# Binder design review: RimM

The target was ribosome maturation factor RimM, from Bacillota.

Target sequence: MSEYIQVGKIINTHGIKGEVKVLPLTDDMTRFEDLNSVFIGDNNTEVEIEKVWYKKKFVILKFRDYDNINDVLSFKNKFVLIHESEAVELPEDTYFIFQIVGLEVYNVEGVKIGKIKEVLQPGANDVYVVKDGSKEYLLPAIKEVVKEIDLEQKKMIIDPLEGMIE

Starting binder: SYRERLIKEMKSPFFKELRRIAKDMTPEERKAMMRELYEKIGKRDPVIAVVIALVLTPKPDLKLYR

A model of the two together, with the target as the first chain:
């Protein structure tokens, strides 16, 4: 199953003609202008975007075929998602959190260390929390330790300092 | 937990001072210091090992986009 990215949250309806008020969850709220369709809520209901405009810090969306407030009441408090294929292309060495969480971690000798459960952001560089059963390991997200990230195979290759994985 | 210890150590006087000193180091000097501190104090404690690496790598290497 393809991965989805949360790009906003519907906090309320807007007006009576089927518009919704969206709190953007991305750094660049203007990306909504480039989207043809989005998915709503846990069921990933696909809706086409007919019109996008902005009011203060919010994005207002109108969906095709959703012309009345009653058509969108159930969307209240639901996330707006896009398919990962519609994500902007990221610079080298830049990743979405969904690309990192869940990666299988191996050392340079091919030994499985665990799976990334969480990403911590204590400063300029992140820390990956790797889980192996009841064990947790911390790995700094630096190139000295992280040698390869293979998104196709969902693998990360690390070369940790002795003691980091004990 | 490791998470709580990580945050505490990042704020400790020792690592605050190391971070300050590291700003004036070249990348090669920081790598050398990281290896030395790892051998002396870091390899016995996985949290300290990670904090050393973070403090001596002050610029982002791998970035997370939200």
């Amino acid at each position: 199953m393809s991965e989805y990215i949360q790009v906003g949250k519907i906090i309320n309806t807007h007006g009576i003609k089927g518009e919704v008020k969206v709190l953007p969850l991305t750094d660049d709220m203007t990306r909504f202008e480039d989207l043809n369709s989005v998915f709503i809520g846990d069921n990933n209901t696909e809706v086409e975007i007919e019109k996008v405009w902005y009011k203060k810090k919010f994005v207002i969306l109108k969906f095709r075929d959703y012309d009345n407030i009653n058509d969108v009441l159930s969307f209240k408090n639901k996330f707006v998602l896009i398919h990962e294929s519609e994500a902007v292309e990221l610079p080298e060495d830049t990743y979405f959190i969904f690309q990192i969480v869940g990666l299988e971690v191996y050392n340079v000798e091919g030994v499985k260390i665990g799976k990334i459960k969480e990403v911590l952001q204590p400063g300029a560089n992140d820390v990956y929390v790797v889980k192996d059963g009841s064990k947790e390991y911390l790995l700094p997200a630096i190139k000295e330790v992280v040698k390869e990230i293979d998104l196709e195979q969902k693998k990360m290759i690390i070369d940790p300092l002795e003691g980091m994985i004990e | 937990s490791y998470r709580e210890r990580l945050i505490k150590e990042m704020k400790s006087p020792f690592f605050k001072e190391l971070r300050r000193i590291a700003k004036d180091m070249t990348p090669e000097e920081r790598k050398a210091m990281m290896r030395e501190l790892y051998e002396k104090i870091g390899k016995r404690d996985p949290v300290i090992a990670v904090v050393i690496a973070l403090v001596l790598t002050p610029k982002p290497d791998l970035k997370l986009y939200r």

Structures and binding outcomes alike were computed, and none was measured.

## 1. Binder positions 21 and 62

With arginine in place of Ile21 and isoleucine in place of Leu62, the predicted binding outlook was positive. Position 21, in helix 2, had no lasting target contact either way. In the binder's tail, Ile62 kept leucine's packing against target Ala141, Lys143 and Val146 but exchanged Asp93 for Tyr95, plausibly a better neighbor for a hydrophobic side chain. Both edits were carried forward, making this mutant the incumbent.

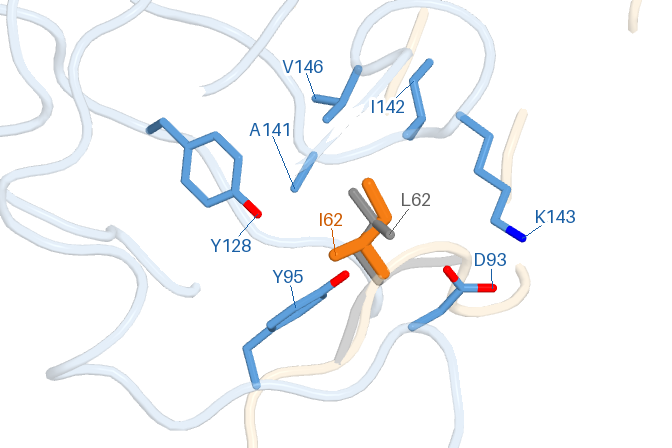
Isoleucine (orange) in place of binder Leu62 (gray), with target residues including Asp93, Tyr95 and Val146 in blue. In every panel, a dashed line is a polar contact in that particular model; the discussion ignores those that don't recur across predictions.

## 2. Binder positions 50 and 61

Carrying leucine in place of Val50 and tyrosine in place of Asp61, the mutant was predicted to bind more weakly than the incumbent. Leu50, in helix 4, traded target Met164 for Val127. Tyr61, in the tail, added packing on target Asp93 but lost aspartate's hydrogen bond to the Lys143 backbone. A carboxylate is well suited to accepting such a bond, so that loss may have mattered.

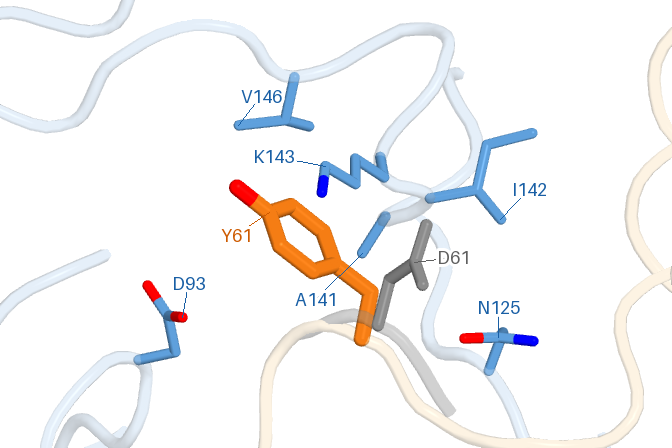
Tyrosine in place of binder Asp61, near target Asp93, Asn125 and Lys143.

## 3. Binder positions 6, 10, 49 and 63

With valine in place of Leu6, phenylalanine in place of Met10, glycine in place of Ala49 and glutamate in place of Lys63, predicted affinity went down. In helix 1, Val6 moved from target Val127 to Leu120 and Pro122, and Phe10 lay against Pro122 and Gly123. Gly49 lost a marginal contact and may have loosened helix 4. Glu63 kept lysine's backbone bonds to target Asp93 and Tyr95. The contacts offered no clear cause.

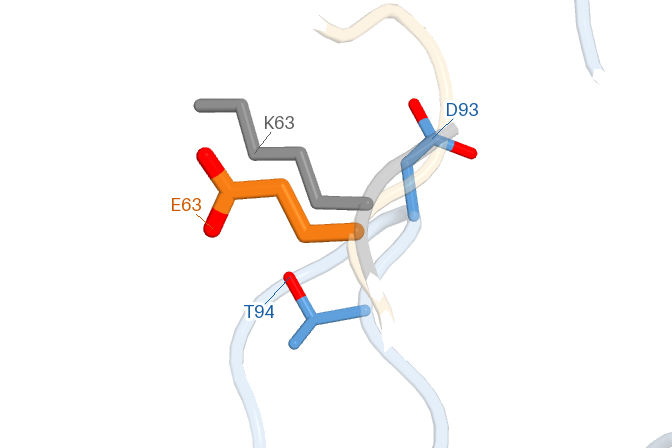
Glutamate in place of binder Lys63, beside target Asp93 and Thr94.

## 4. Binder positions 60 and 61

Computationally, the mutant with leucine in place of Pro60 and serine in place of Asp61 bound less favorably than the incumbent. Leu60 rested more firmly on target Asn125. Ser61 kept the backbone bond to Asn125 but lost both packing and hydrogen bonding with target Lys143. That loss, or a more flexible tail without proline, could have been responsible.

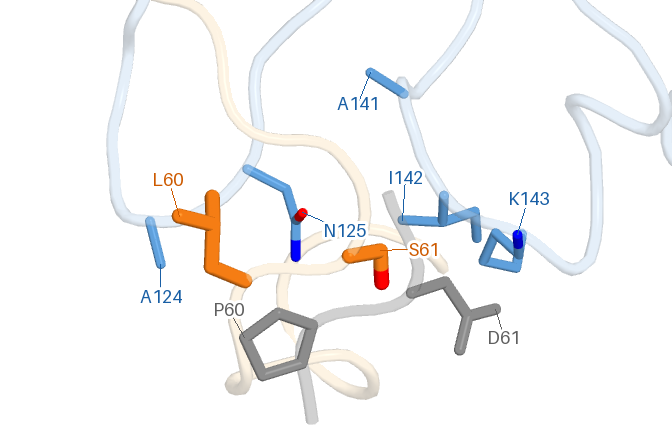
Leucine and serine in place of binder Pro60 and Asp61, near target Asn125, Ile142 and Lys143.

## 5. Binder positions 6, 54, 61 and 65

With tyrosine in place of Leu6, valine in place of Leu54, leucine in place of Asp61 and proline in place of Tyr65, predicted affinity came out far behind the incumbent's. The complex could not be placed reliably, so the new contacts were unknown. Proline lacks an amide hydrogen and could have disrupted the backbone pairing of binder Tyr65 with target Tyr95, while leucine could not reproduce aspartate's side-chain bonding.

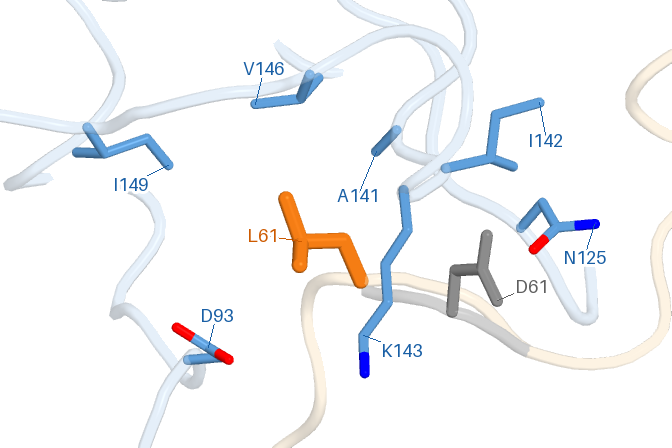
Leucine in place of binder Asp61, with target Asn125, Ile142 and Lys143.

## 6. Binder positions 49, 54 and 63

For asparagine in place of Ala49, alanine in place of Leu54 and proline in place of Lys63, the modelled outlook was favorable. Asn49 replaced a glancing contact with a hydrogen bond to the backbone of target Glu162. Ala54 gave up target Val127 and Pro140 but bonded through its backbone to Asn125, perhaps because a small side chain allowed a closer approach. Pro63 lost the bond to target Asp93 and kept the one to Tyr95. All three edits joined the incumbent.

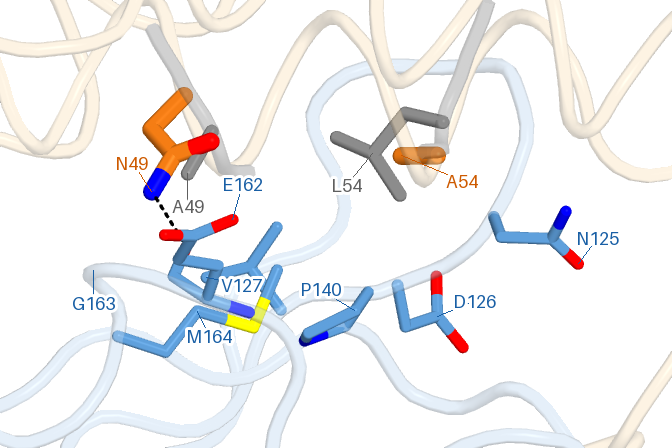
Asparagine and alanine in place of binder Ala49 and Leu54, with target Asn125, Pro140 and Glu162.

## 7. Binder positions 34, 57, 59 and 64

Carrying histidine in place of Met34, serine in place of Thr57, glutamate in place of Lys59 and alanine in place of Leu64, the mutant was predicted to be stronger than the incumbent. His34, in helix 3, settled against target Leu161, which methionine had only grazed. Ser57 preserved threonine's contacts, and Glu59 stayed on target Ala124 without lysine's hydrogen bond. Ala64 surrendered packing on target Tyr95, Ile97, Val119 and Asp126 for a backbone bond to Gln121, suggesting that bulk there was dispensable. All four edits were kept.

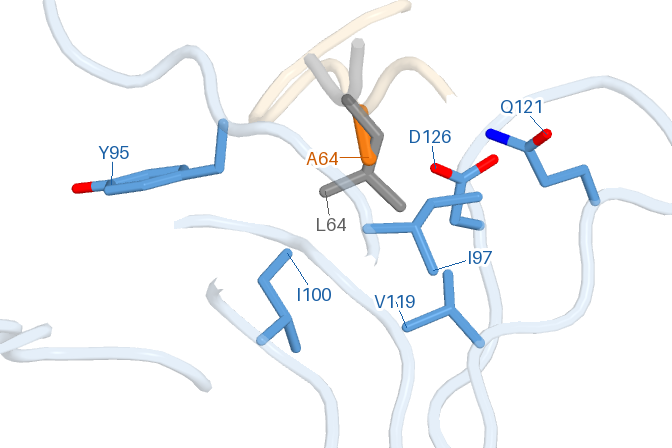
Alanine in place of binder Leu64, among target Tyr95, Ile97, Val119 and Gln121.

## 8. Binder positions 6 and 57

With methionine in place of Leu6 and tyrosine in place of Ser57, predicted affinity went up. The longer, flexible Met6 added Leu138 to the hydrophobic target patch of Leu120, Pro122 and Val127. Tyr57 retained target Asn125 and Ile142 and reached Glu144. Elsewhere, binder Tyr2 hydrogen-bonded to target Glu136, and binder Lys31 formed a salt bridge with Glu144. Either edit could have driven the gain, and both entered the incumbent.

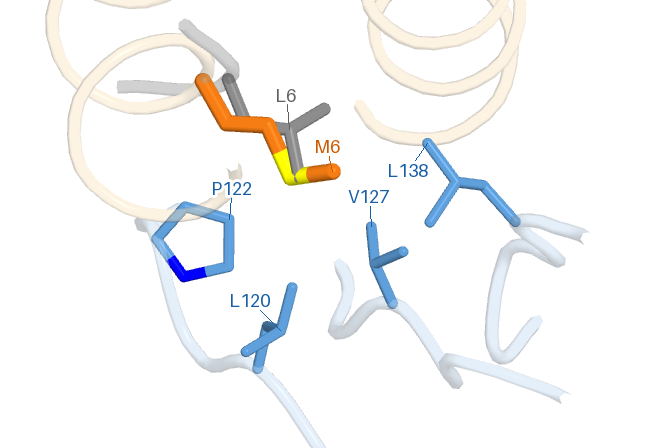
Methionine in place of binder Leu6, with target Leu120, Pro122, Val127 and Leu138.

## 9. Binder positions 50 and 60

In the computed complex, the mutant with threonine in place of Val50 and alanine in place of Pro60 bound much less favorably than the incumbent. Thr50 hydrogen-bonded to the backbone of target Leu138 but lost Leu139 and Pro140, and Ala60 paired with the Lys143 backbone. The new bonds apparently did not make up for a polar group in a hydrophobic site, a less rigid tail, or both.

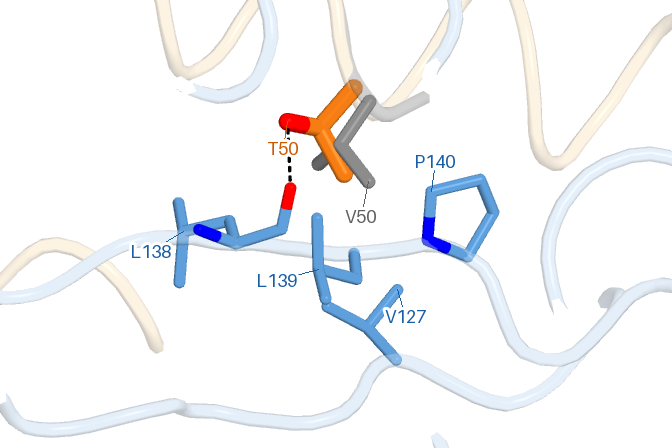
Threonine in place of binder Val50, against target Val127, Leu138, Leu139 and Pro140.

## 10. Binder positions 6, 31, 59 and 66

With glutamine in place of Met6, phenylalanine in place of Lys31, serine in place of Glu59 and lysine in place of Arg66, expected affinity fell far behind the incumbent's. No dependable binding arrangement emerged. Gln6 brought a polar amide to a position that had faced hydrophobic residues, and Phe31 could not form the salt bridge to target Glu144. The effects on binder contacts with target Ala124, from position 59, and Leu25 and Asp27, from position 66, were unknown.

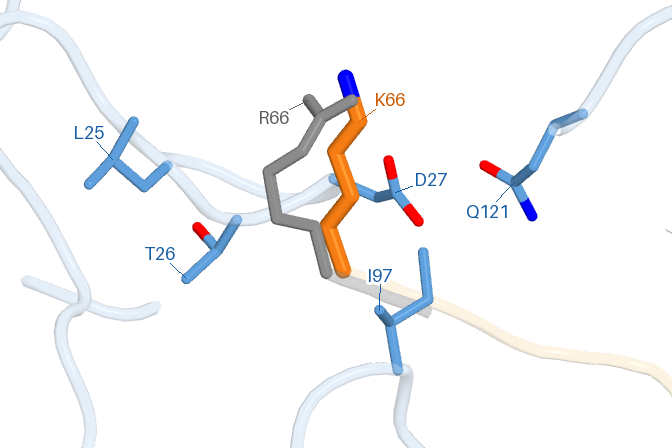
Lysine in place of binder Arg66, with target Leu25, Thr26 and Asp27.

## 11. Binder positions 46, 58 and 61

For serine in place of Pro46, arginine in place of Pro58 and serine in place of Asp61, the predicted outlook was strongly negative. Position 46, in helix 4, remained marginal. Arg58 and Ser61 both lost their backbone bonds to target Asn125, and Ser61 also let go of Lys143. Although binder Pro60 picked up that lysine, the tail's hold on Asn125 appeared weakened.

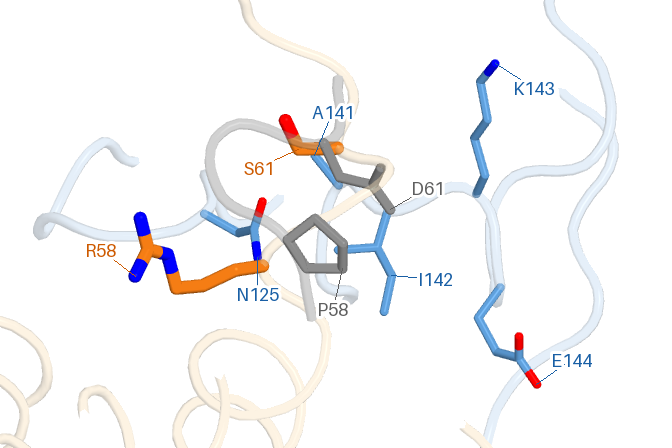
Arginine and serine in place of binder Pro58 and Asp61, with target Asn125, Ile142 and Lys143.

## 12. Binder positions 58, 61 and 65

Carrying leucine in place of Pro58, phenylalanine in place of Asp61 and leucine in place of Tyr65, the mutant was modelled as a much weaker binder than the incumbent. Leu58 lost steady contact. Phe61 spread onto target Tyr95, Val146 and Ile149 and paired with the Ala141 backbone, but abandoned the bonds to Asn125 and Lys143. Leu65 preserved its backbone pairing. Broader hydrophobic contact seemed a poor substitute for the original polar bonds.

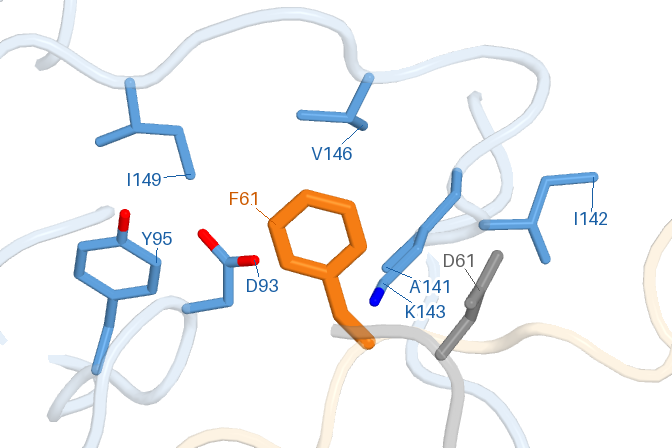
Phenylalanine in place of binder Asp61, among target Tyr95, Ala141, Val146 and Ile149.

## 13. Binder positions 2, 6 and 10

With leucine in place of each of Tyr2, Met6 and Met10, predicted affinity dropped. Leu2 kept only target Leu138, losing Leu120, Val129 and the hydrogen bond to Glu136. Leu6 and Leu10 touched only target Pro122. Helix 1 remained hydrophobic but covered less of the target, suggesting that reach and shape mattered too.

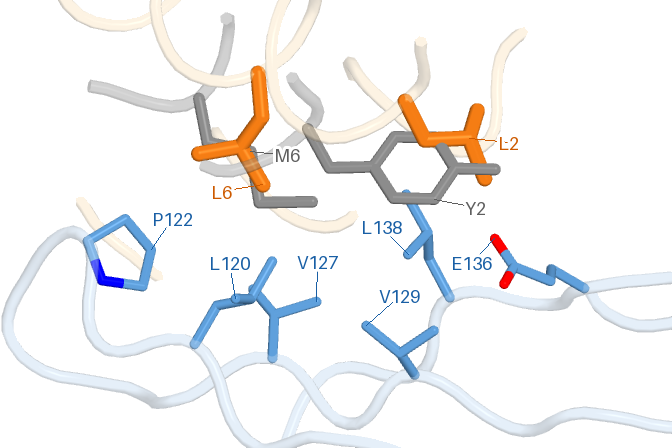
Leucines in place of binder Tyr2 and Met6, with target Leu120, Pro122, Glu136 and Leu138.

## 14. Binder positions 6 and 61

Computationally, the mutant with leucine in place of Met6 and alanine in place of Asp61 bound far less favorably than the incumbent. Leu6 fell short of target Leu138. Ala61 paired with the backbone of target Ala141 instead of bonding to Asn125 and Lys143, and binder Lys31 lost its salt bridge. Earlier incumbents had tolerated Leu6, which cast suspicion on Ala61 without isolating it.

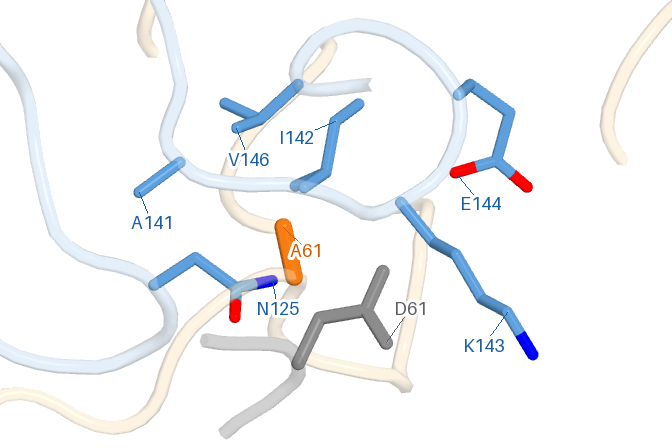
Alanine in place of binder Asp61, with target Asn125, Ala141 and Lys143.

## 15. Binder positions 10 and 49

With valine in place of Met10 and tyrosine in place of Asn49, modelled affinity came out behind the incumbent's. The shorter Val10 held target Pro122 but not Gly123 or Ala124. Tyr49 packed against target Pro140, Val145, Leu161 and Met164 at the expense of the bond to Glu162. The added packing apparently did not offset these losses.

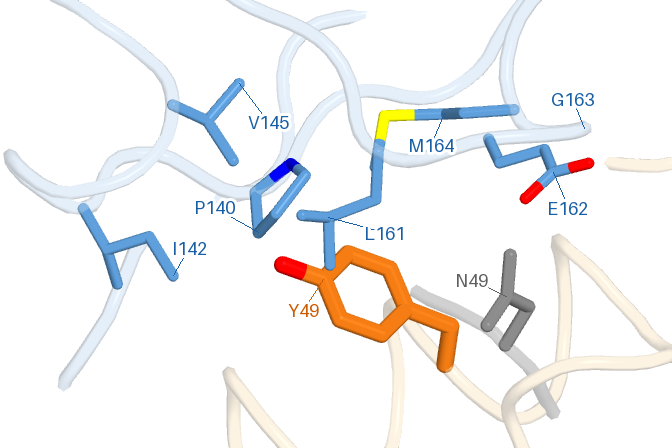
Tyrosine in place of binder Asn49, with target Pro140, Leu161, Glu162 and Met164.

## 16. Binder positions 7, 35, 53 and 65

For tryptophan in place of Ile7, glutamate in place of Arg35, phenylalanine in place of Ala53 and phenylalanine in place of Tyr65, the computed outlook was negative. Trp7 found no partner beyond target Pro122. Glu35 lost contact with target Glu162, possibly through charge repulsion. Phe53 extended from target Pro140 to Ile142 and Leu161, while Phe65 kept its backbone pairing but lost Asp27. No single cause stood out.

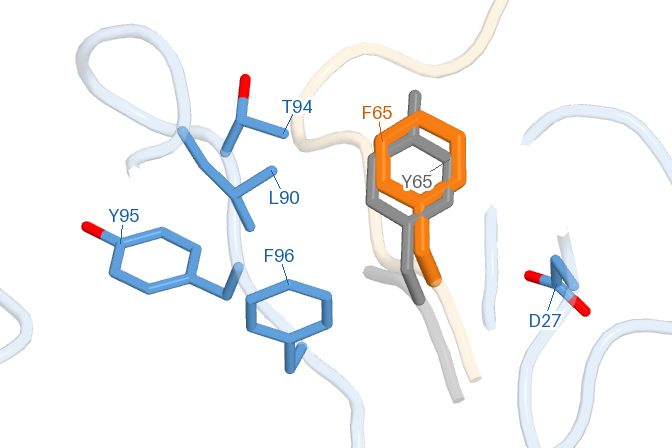
Phenylalanine in place of binder Tyr65, with target Asp27, Thr94 and Tyr95.

## 17. Binder positions 2, 31 and 54

Carrying methionine in place of Tyr2, tyrosine in place of Lys31 and tyrosine in place of Ala54, the mutant was expected to bind far more weakly than the incumbent. Its placement was too uncertain to read contacts from. The edits removed the hydroxyl bonded to target Glu136 and the charge paired with Glu144, and a large ring at binder position 54 may have crowded target Asn125.

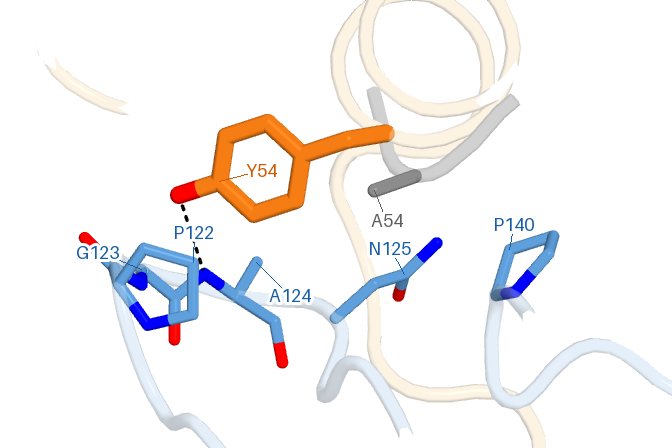
Tyrosine in place of binder Ala54, with target Ala124, Asn125 and Pro140.

## 18. Binder positions 57 and 62

With alanine in place of Tyr57 and aspartate in place of Ile62, predicted affinity went down sharply. The binder shifted on the target. Ala57 kept target Asn125 and Ile142 but lost Glu144, while Asp62 lost all of isoleucine's packing. Small residues had served at position 57 before, so the likelier cause was a charge introduced where isoleucine had met target Tyr95, Ile142 and Val146.

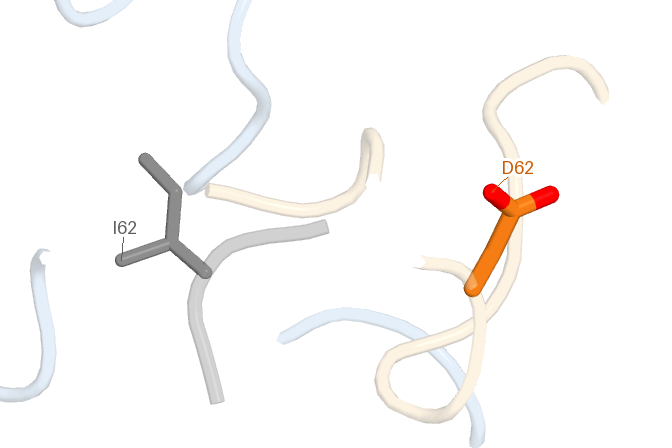
Aspartate in place of binder Ile62, with the old binder laid onto the new pose and no target residues drawn.

## 19. Binder positions 49 and 57

In the prediction, the mutant with serine in place of Asn49 and arginine in place of Tyr57 bound much less favorably than the incumbent. Ser49 touched target Met164 but lost the bond to Glu162. Arg57 formed a salt bridge with target Glu144 yet lost its backbone bond to Asn125, and helix 1 shed contacts. The new charge pair did not appear to compensate.

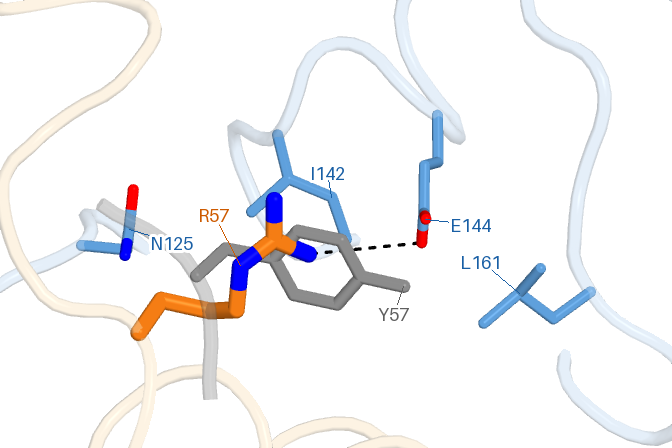
Arginine in place of binder Tyr57, with target Asn125, Ile142 and Glu144.

## The final design and what the predictions favored

Mutant 8 was the best overall, with a confidently modelled interface and much better predicted binding than the starting design. It carried Met6, Arg21, His34, Asn49, Ala54, Tyr57, Glu59, Ile62, Pro63 and Ala64.

Final binder: SYRERMIKEMKSPFFKELRRRAKDMTPEERKAMHRELYEKIGKRDPVINVVIAAVLYPEPDIPAYR

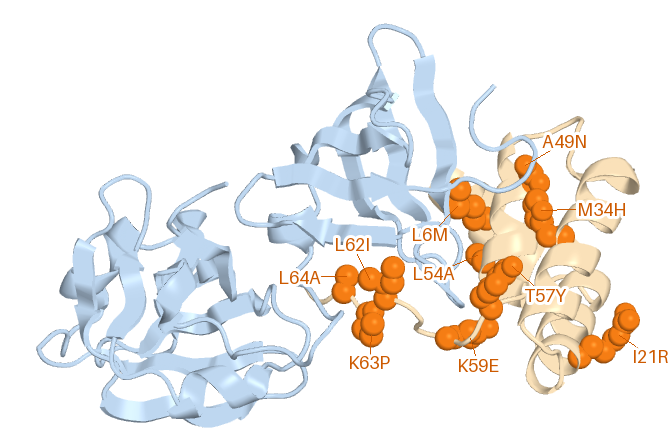
The final complex, with the target pale blue, the binder pale orange and side chains that differ from the start as orange spheres.

Because edits always came in groups, preferences at single positions remained inferences. Over the hydrophobic target surface of Leu120, Pro122, Val127 and Leu138, the predictions favored far-reaching side chains in helix 1: Tyr2, with its bond to target Glu136, and methionines at 6 and 10. They also favored nonpolar binder Val50 against target Pro140 and Ile62 against Tyr95 and Val146.

The favored polar contacts centered on target Asn125, held by the backbones of binder Ala54, Tyr57, Pro58 and Asp61. That arrangement went with a small residue at 54, proline at 58 and, most consistently, aspartate at 61, whose side chain bonded to the target Lys143 backbone. Every mutant that replaced this aspartate was predicted to be worse. Binder Asn49 supplied a bond to the target Glu162 backbone, Lys31 a positive charge for Glu144, and Pro63 and Tyr65 backbone pairing around target Tyr95.

The predictions argued against polar side chains at binder positions 6 and 50, a negative charge at 62, loss of the prolines at 58 and 60, and extra packing bought at the cost of the hydrogen bonds at 49 and 61.